Interviewer: The target is a DUF1963 domain-containing protein from Sphingomonas: MTTEKTQGDAAAILKRIGLELPPTAKSEFAEQNSGQDDSARLVAVMPMGDWKALLARLPMPESDQAPFEAEANFHLGADKGQWTPGKAKGLETVQLPWHGGAESLNLGIAPAGQDEVRLFIYWYQL

The starting antibody Fv, numbered sequentially along each chain, is: VH: EVQLQQSGTVLARPGASVKMSCEASGYTSTNFYIHWVKQRPGQGLEWIGAIYPGDGDTSYIQKFKGKAKLTAVTSTTSVYMELSSLTNEDSAVYYCTLERLLSAKDYWGQGTLVTVSA VL: EIVLTQSPVTLSVTPGDSVSLSCRASRDVSSLLHWFQQTSHESPRLLIKYATSLNSGIPSRFSGSGSGTDFTLSINSVETEDFGMYFCQQEYDEPRTFGGGTKLEIK

A model of the two together, with the target as the first chain:
Amino acid sequence: MTTEKTQGDAAAILKRIGLELPPTAKSEFAEQNSGQDDSARLVAVMPMGDWKALLARLPMPESDQAPFEAEANFHLGADKGQWTPGKAKGLETVQLPWHGGAESLNLGIAPAGQDEVRLFIYWYQL
Amino acid sequence: EVQLQQSGTVLARPGASVKMSCEASGYTSTNFYIHWVKQRPGQGLEWIGAIYPGDGDTSYIQKFKGKAKLTAVTSTTSVYMELSSLTNEDSAVYYCTLERLLSAKDYWGQGTLVTVSA
Amino acid sequence: EIVLTQSPVTLSVTPGDSVSLSCRASRDVSSLLHWFQQTSHESPRLLIKYATSLNSGIPSRFSGSGSGTDFTLSINSVETEDFGMYFCQQEYDEPRTFGGGTKLEIK
């Protein structure tokens, strides 16, 4: 089985994940790996309001008893090339079990200036 | 649980300035926005502005530019609002609210009553 | 700035009645519309977030509907603690404006 890296097809990645971003979202980076276990990384910028609308539809854990970002087991992996979550100031992360727990959807969100946010997506099959 | 604690009631003279505080507890990060809201007696709610304490970035509604000044202390969860050149129109309850990027919850402080009288 | 128009301004009801409160936005705000209750000189209490989602700890007799520009808060079988002011707020754009409020009062 051959592992393949495919760049620049954010729409295909989002369809595979089953996640719909608002039409205002602008992709900054997209990468997927195909093989025995699939994975994908995506970076997109969008207006804050559109992020909030998306957030309201996500299966977020009830985590307000503890500082969610400080306690998250969420890991976006090391910076590599254009994938640079470690350079995002104000980054908050969450890990969501996805498609009945068969997959992991890891999200990071950071301010991107001028009422915009930068969304990091790291998805993989378990 | 996250809670917002605001400073106590202020009695002030016209022309003075007042500085009030809003401190978040149960939350150790500075990755949040603090919004400020004014409510005069018997009236509705009026958004004043917001601050992101992580970098000190602020925004204001046009009406409050020059009237309100939002500041934050780095490495703490404390935010301040200063109102200048007070008039009777500034007599109100002022609320702070906390907004996070990864939370759909909205947290309100208990309010700070400002009374301006000669 | 986005203007939110609430109607009616005042709604007089008897406990046990069911009511609906309207909030109309001057522009499409998607689902980024929240409902607050204020029942004295205390801080506003979030009832409904994102047009339809009941906030934690809020009784199920409260519900929200709508999207875009037309939104409704419904209270099924009003109880005595429900009397007070109700405000909508949009979070779509800055400034995060509020509606003028609806006063729910006992008949």
């Amino acid at each position: 089985m051959t592992t393949e890296k495919t760049q620049g097809d954010a729409a295909a990645i989002l369809k595979r994940i089953g996640l719909e971003l608002p039409p205002t979202a602008k992709s900054e980076f997209a990468e997927q790996n195909s093989g025995q276990d699939d994975s994908a990384r995506l970076v997109a910028v969008m207006p804050m309001g559109d992020w909030k609308a998306l957030l309201a539809r996500l299966p977020m854990p009830e985590s307000d008893q503890a500082p969610f970002e400080a306690e998250a087991n969420f890991h976006l992996g090391a910076d590599k090339g254009q994938w640079t979550p470690g350079k995002a100031k104000g980054l908050e992360t969450v890990q969501l079990p996805w498609h009945g727990g068969a997959e992991s959807l890891n999200l990071g969100i950071a301010p991107a200036g001028q009422d915009e946010v930068r969304l990091f997506i790291y998805w993989y099959q378990l | 649980e996250v809670q917002l604690q605001q400073s106590g009631t202020v009695l002030a003279r016209p022309g003075a300035s007042v500085k009030m505080s809003c401190e978040a507890s149960g939350y150790t990060s500075t990755n949040f926005y603090i919004h400020w809201v004014k409510q005069r007696p018997g009236q509705g709610l009026e958004w004043i502005g917001a601050i992101y304490p992580g970098d000190g970035d602020t925004s204001y509604i046009q009406k409050f530019k020059g009237k309100a000044k939002l500041t934050a202390v780095t490495s703490t969860t404390s935010v301040y609002m200063e109102l200048s050149s007070l008039t009777n129109e500034d007599s109100a309850v002022y609320y702070c609210t906390l907004e996070r990027l990864l939370s759909a919850k909205d947290y309100w402080g208990q309010g700070t009553l400002v009374t301006v009288s000669a | 700035e986005i203007v939110l128009t609430q109607s009616p301004v005042t709604l007089s009801v008897t406990p046990g009645d069911s009511v609906s409160l309207s909030c109309r936005a001057s522009r499409d705000v998607s689902s980024l519309l929240h409902w607050f209750q204020q029942t004295s000189h205390e801080s506003p209490r979030l009832l409904i977030k994102y047009a339809t989602s009941l906030n934690s700890g809020i009784p199920s007799r409260f519900s929200g509907s709508g999207s875009g520009t037309d939104f409704t808060l419904s209270i099924n079988s009003v109880e005595t603690e429900d009397f007070g002011m109700y405000f909508c707020q949009q979070e779509y754009d800055e400034p995060r404006t509020f509606g003028g409020g609806t006063k729910l009062e006992i008949k």

Designer: Every structure and binding outcome here is a computed prediction, not a measurement.

Interviewer: Does heavy-chain P to V at position 53 make a weaker binder?

Designer: Not weaker; it is predicted to be stronger, and becomes the running best. Neither side chain, in CDR-H2, keeps steady contact with the target, so the contacts don't explain the gain.

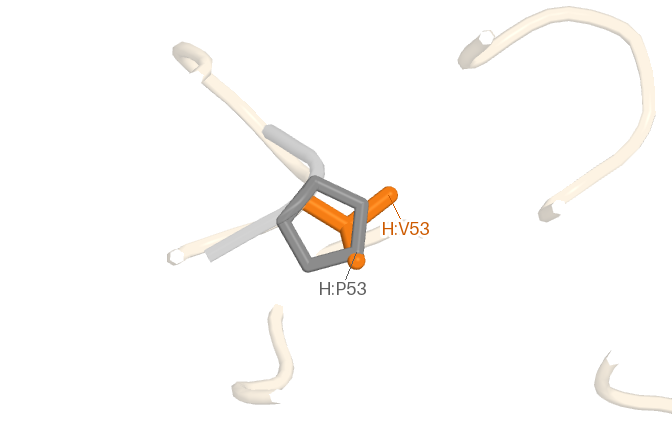
Heavy-chain P to V at position 53, with the old side chain gray and the new orange; target residues, blue in close-ups, are too distant to appear. Throughout, dashed lines are the polar contacts of just the one model drawn; only those that persist from model to model count as bonds in the text.

Interviewer: Does heavy-chain Y to L at position 52 hurt or help?

Designer: It hurts predicted binding. Both residues rest against target P111, but a flat aromatic ring may suit that proline better than a branched chain.

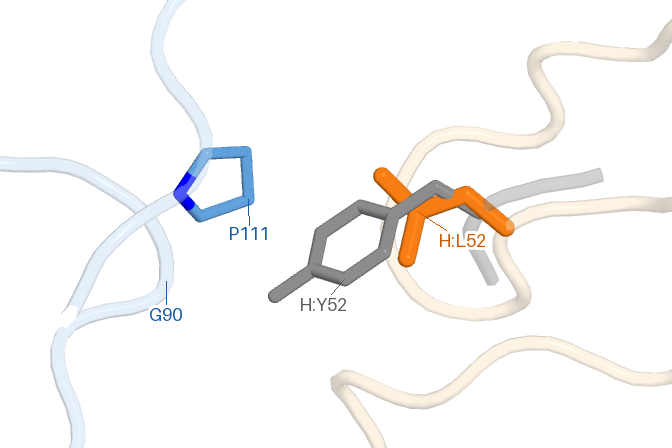
Heavy-chain Y to L at position 52, with target G90 and P111.

Interviewer: With heavy-chain R to E at position 100 and light-chain Y to D at position 50, would binding stay the same?

Designer: No, it is predicted to fall sharply. Heavy-chain R100, in CDR-H3, forms a salt bridge with target E92; glutamate loses it and brings a like charge. Light-chain Y50 lies against target K52 and A56, whereas aspartate only grazes A56. Either loss could be responsible.

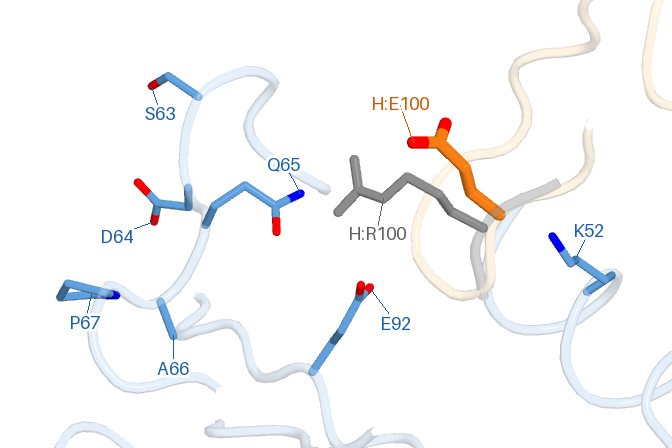
Heavy-chain R to E at position 100, with target K52, A66, P67 and E92.

Interviewer: Do heavy-chain L to Y at position 102 and light-chain L to K at position 32 weaken binding?

Designer: Yes, greatly, in the prediction. Heavy-chain L102 nestles against target W51, E92, T93 and I109, and light-chain L32 against target G49 and A53. The variant has no reliable placement, so crowding by tyrosine and a misplaced lysine charge are only guesses.

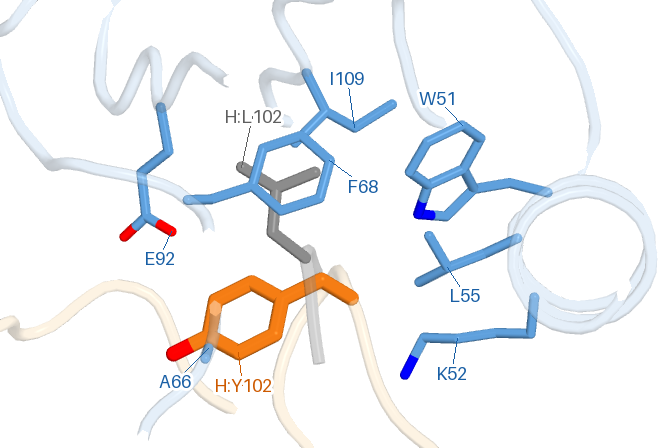
Heavy-chain L to Y at position 102, with target W51, E92 and I109.

Interviewer: Do heavy-chain R to F at position 100 and light-chain L to G at position 32 hurt or help?

Designer: They hurt, by the prediction. Phenylalanine reaches target A66 and P67 but gives up the E92 salt bridge, while glycine leaves target G49 and A53 uncovered. The new packing apparently can't repay those losses.

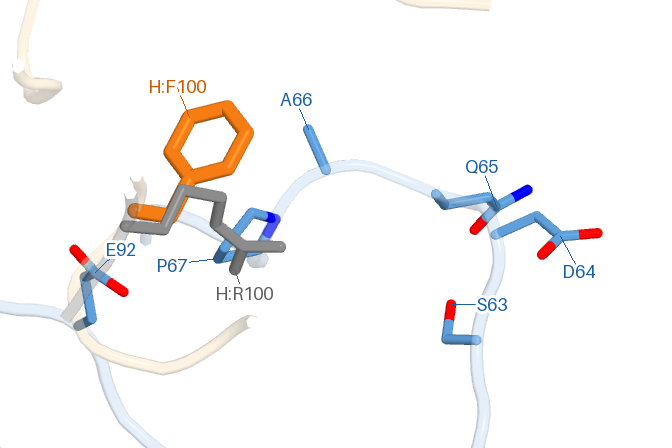
Heavy-chain R to F at position 100, with target A66, P67 and E92.

Interviewer: Would binding hold with heavy-chain N to T at position 31 and R to H at position 100?

Designer: No, it is expected to decrease. Threonine keeps the contacts with target G90 and E92 and adds a hydrogen bond to E92. Histidine touches target F68 and E92 without a salt bridge, and heavy-chain Y27 loses its hydrogen bond to E92. Every variant replacing R100 shares those two losses, suggesting arginine matters, though each carries a second mutation.

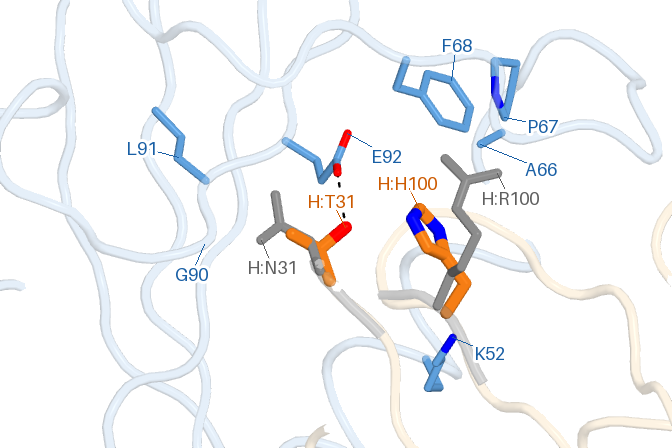
Heavy-chain N to T at position 31 and R to H at position 100, with target F68, G90 and E92.

Interviewer: Is the binder weaker with heavy-chain S to N at position 59 and L to D at position 101?

Designer: Yes, it is predicted to be far weaker, with no dependable binding pose. Heavy-chain S59 has no lasting target contact, but L101 sits among target M48, I109, A110, P111 and V117. Putting a charge into that hydrophobic patch is the likelier culprit.

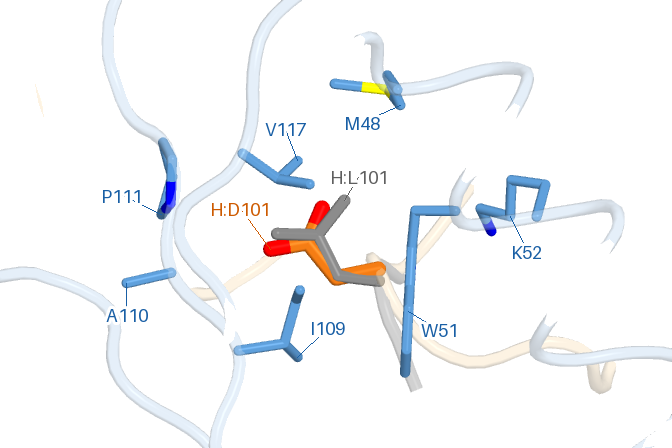
Heavy-chain L to D at position 101, overlaid on the earlier design's pose, with target M48, I109, P111 and V117.

Interviewer: Do heavy-chain Y to F at position 52 and light-chain E to T at position 94 hurt or help?

Designer: Neither; predicted binding is about the same, so the running best stays. Phenylalanine keeps target P111 and adds G90, consistent with the ring mattering more than the hydroxyl. Threonine replaces a like-charge encounter with target D115 by a hydrogen bond, though light-chain D93 now brings its own negative charge close.

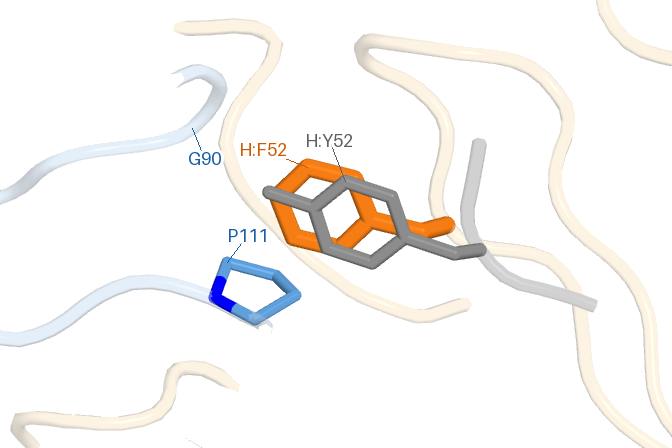
Heavy-chain Y to F at position 52, with target G90 and P111.

Interviewer: Would heavy-chain L to G at position 102 and A to L at position 104 leave binding unchanged?

Designer: No, predicted binding increases, and this becomes the running best. Glycine gives up leucine's packing but makes a backbone hydrogen bond to target E92. Where alanine only brushes target L55, the new leucine covers K52, L55 and A56 on a helix. Heavy-chain R100 also gains a hydrogen bond to the backbone of target F68. The loop may fit better with its bulk relocated, but neither mutation can be credited alone.

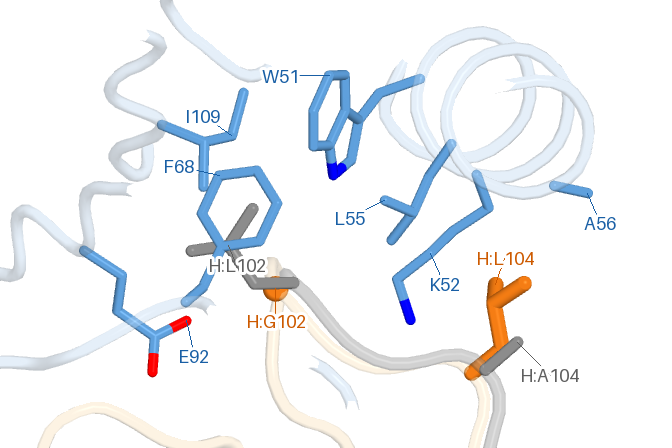
Heavy-chain L to G at position 102 and A to L at position 104, with target W51, K52, L55, A56 and E92.

Interviewer: Do heavy-chain G to L at position 102 and L to E at position 104 make a weaker binder?

Designer: Yes, a weaker one in the model. Leucine regains its packing around target W51 and I109, but heavy-chain R100 loses its bond to target F68. Glutamate still touches target L55 and A56 and hydrogen-bonds to the A56 backbone, yet loses K52. A charge may suit that nonpolar surface poorly.

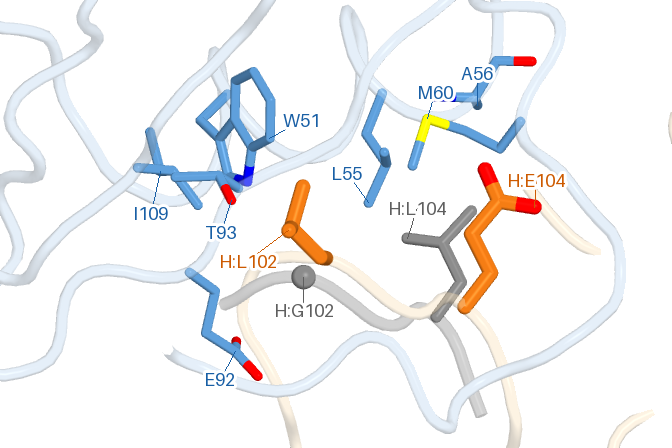
Heavy-chain G to L at position 102 and L to E at position 104, with target W51, L55, A56 and I109.

Interviewer: Do heavy-chain D to S at position 55 and D to I at position 106 hurt or help?

Designer: They help predicted binding, and both join the running best. Neither position steadily touches the target, before or after. Elsewhere, heavy-chain N31 gains a hydrogen bond to target E92 as heavy-chain G102 loses its own, and light-chain Y92 meets target G49. Shedding negative charge might help near an acidic surface, but any effect appears indirect.

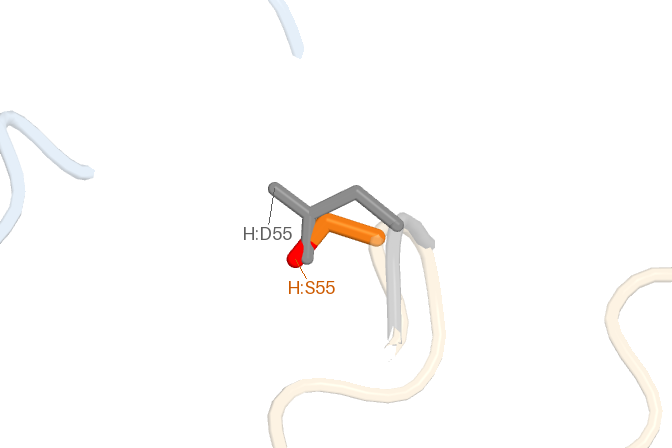
Heavy-chain D to S at position 55, with no target residue near enough to draw.

Interviewer: With heavy-chain Y to L at position 52 and L to M at position 104, does binding hold?

Designer: No, computed binding drops. The new residues keep the same partners, target P111 and target L55 and A56 respectively, but heavy-chain N31 lets go of target E92. Leucine at 52 is already unfavorable alone, so methionine may not be to blame.

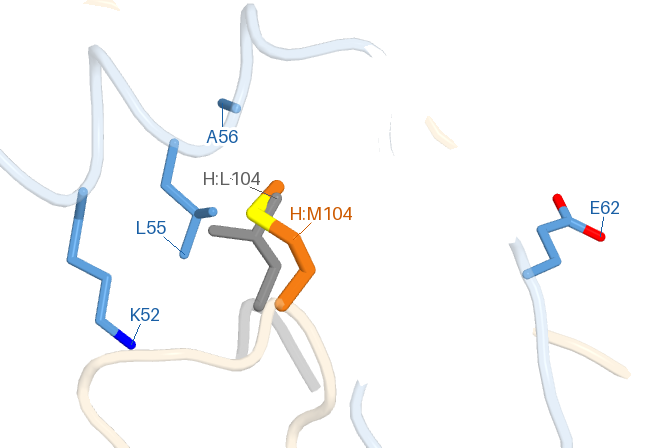
Heavy-chain L to M at position 104, with target K52, L55 and A56.

Interviewer: Does light-chain E to P at position 94 weaken binding?

Designer: Not weaker, just about equivalent in the prediction, so it isn't kept. Proline still touches target D115. The like charges of light-chain E94 and D93 no longer approach D115, but light-chain R96 loses its salt bridge there, so the effects may cancel.

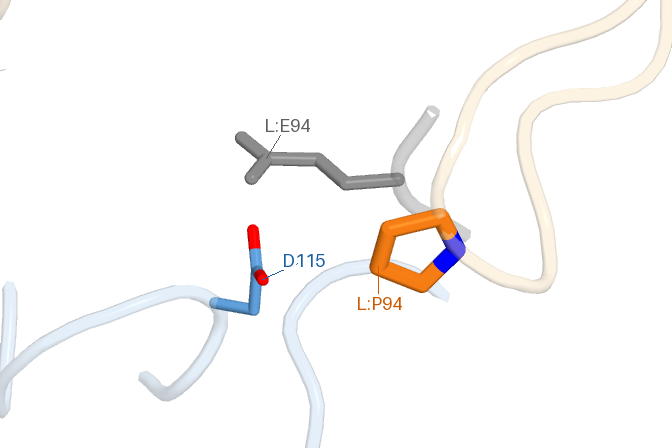
Light-chain E to P at position 94, with target D115.

Interviewer: Do heavy-chain Y to G at position 33 and L to Y at position 101 hurt or help?

Designer: They hurt predicted binding badly. Glycine abandons the contact with target M48. Tyrosine at 101 keeps target M48, I109 and P111 but loses A110 and V117, and heavy-chain Y52 comes off P111. Together they seem to loosen the hydrophobic core.

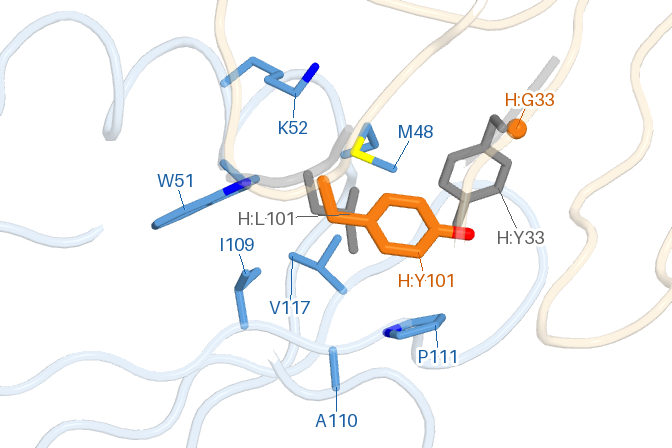
Heavy-chain Y to G at position 33 and L to Y at position 101, with target M48, I109, A110, P111 and V117.

Interviewer: Would binding be unchanged by heavy-chain G to F at position 102 and L to G at position 104?

Designer: No, it is expected to fall steeply. Phenylalanine reaches widely, including target W51, M60, V94 and L107, where glycine makes only glancing contacts. But position 104 releases target L55 and A56, the binder shifts, and heavy-chain R100 loses its bonds to target E92 and F68. Filling one hollow may come at the expense of the surrounding fit.

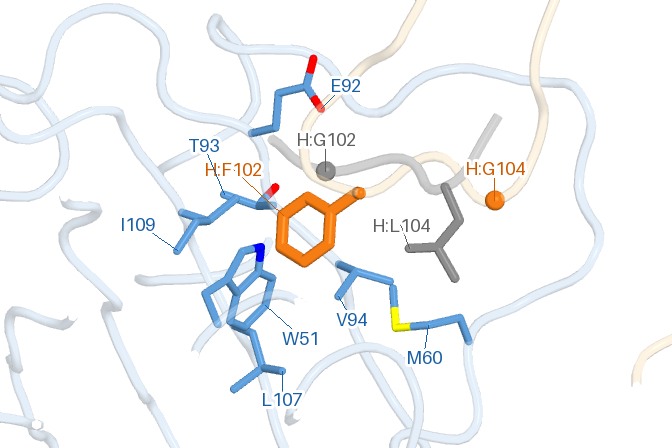
Heavy-chain G to F at position 102 and L to G at position 104, with target W51, M60, V94 and L107.

Interviewer: Do heavy-chain L to H at position 101 and light-chain Y to D at position 92 make a weaker binder?

Designer: Yes, much weaker, as modelled. Histidine keeps most of leucine's partners, losing target A110, but is more polar. Light-chain Y92 lies against target G49 and D50 and hydrogen-bonds to D50; aspartate loses all that and could be repelled by D50. Both may contribute.

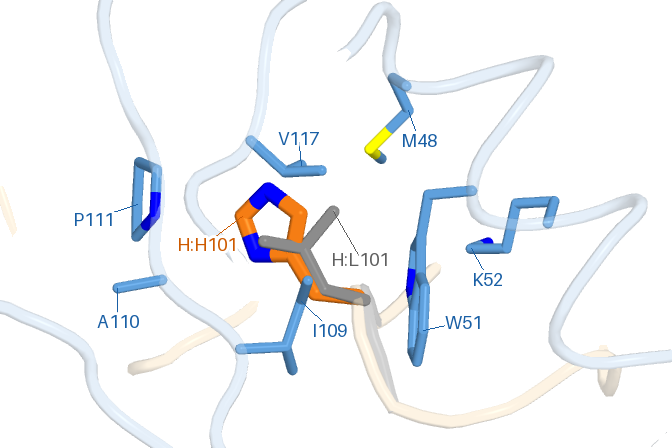
Heavy-chain L to H at position 101, with target M48, I109, A110, P111 and V117.

Interviewer: Does heavy-chain E to L at position 99 hurt or help?

Designer: It hurts predicted binding severely. Glutamate forms a salt bridge with target K52, while leucine merely skims target M48 and E92. The binder shifts, and heavy-chain Y27 and N31 lose their hydrogen bonds to E92. This lone mutation suggests that the charge pair anchors the pose.

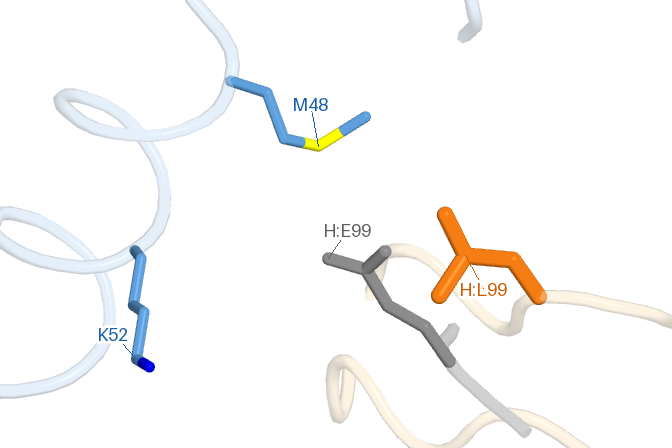
Heavy-chain E to L at position 99, with target M48 and K52.

Interviewer: Which design is best overall?

Designer: The one carrying heavy-chain V53, S55, G102, L104 and I106, with the light chain unchanged. It is predicted to bind far better than the start, with a confidently modelled interface: VH: EVQLQQSGTVLARPGASVKMSCEASGYTSTNFYIHWVKQRPGQGLEWIGAIYVGSGDTSYIQKFKGKAKLTAVTSTTSVYMELSSLTNEDSAVYYCTLERLGSLKIYWGQGTLVTVSA VL: EIVLTQSPVTLSVTPGDSVSLSCRASRDVSSLLHWFQQTSHESPRLLIKYATSLNSGIPSRFSGSGSGTDFTLSINSVETEDFGMYFCQQEYDEPRTFGGGTKLEIK

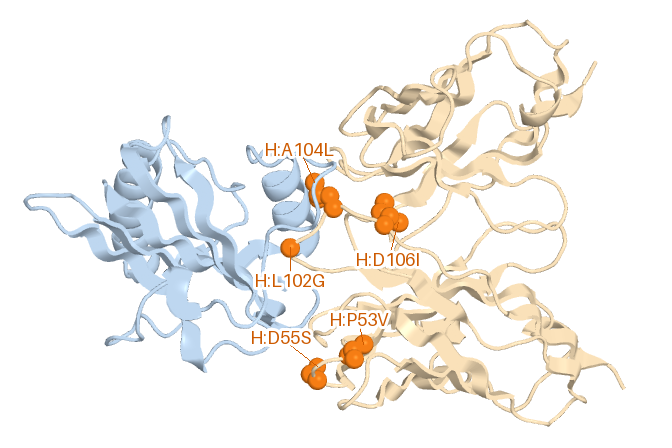
The whole final complex, with the target pale blue, the binder pale orange and side chains differing from the start as orange spheres.

Interviewer: What does this target want from a binder?

Designer: The predictions favor a CDR-H3 combining charge pairs with well-placed leucines: heavy-chain E99 for target K52, R100 for target E92, L101 in the patch around target I109 and P111, and L104 on target L55 and A56, alongside glycine at 102. Around that loop, they favor aromatic rings at heavy-chain 33 and 52, hydrogen bonds from heavy-chain Y27 and N31 to target E92, and light-chain L32 and Y92 against the target helix. Light-chain 94 appears tolerant.

They disfavor removing either charge pair, polar or aromatic replacements at heavy-chain 101, rings at heavy-chain 102, and new acidic side chains facing target E92 or D50. Apart from heavy-chain 52 and 99, those preferences rest largely on paired mutations and remain tentative.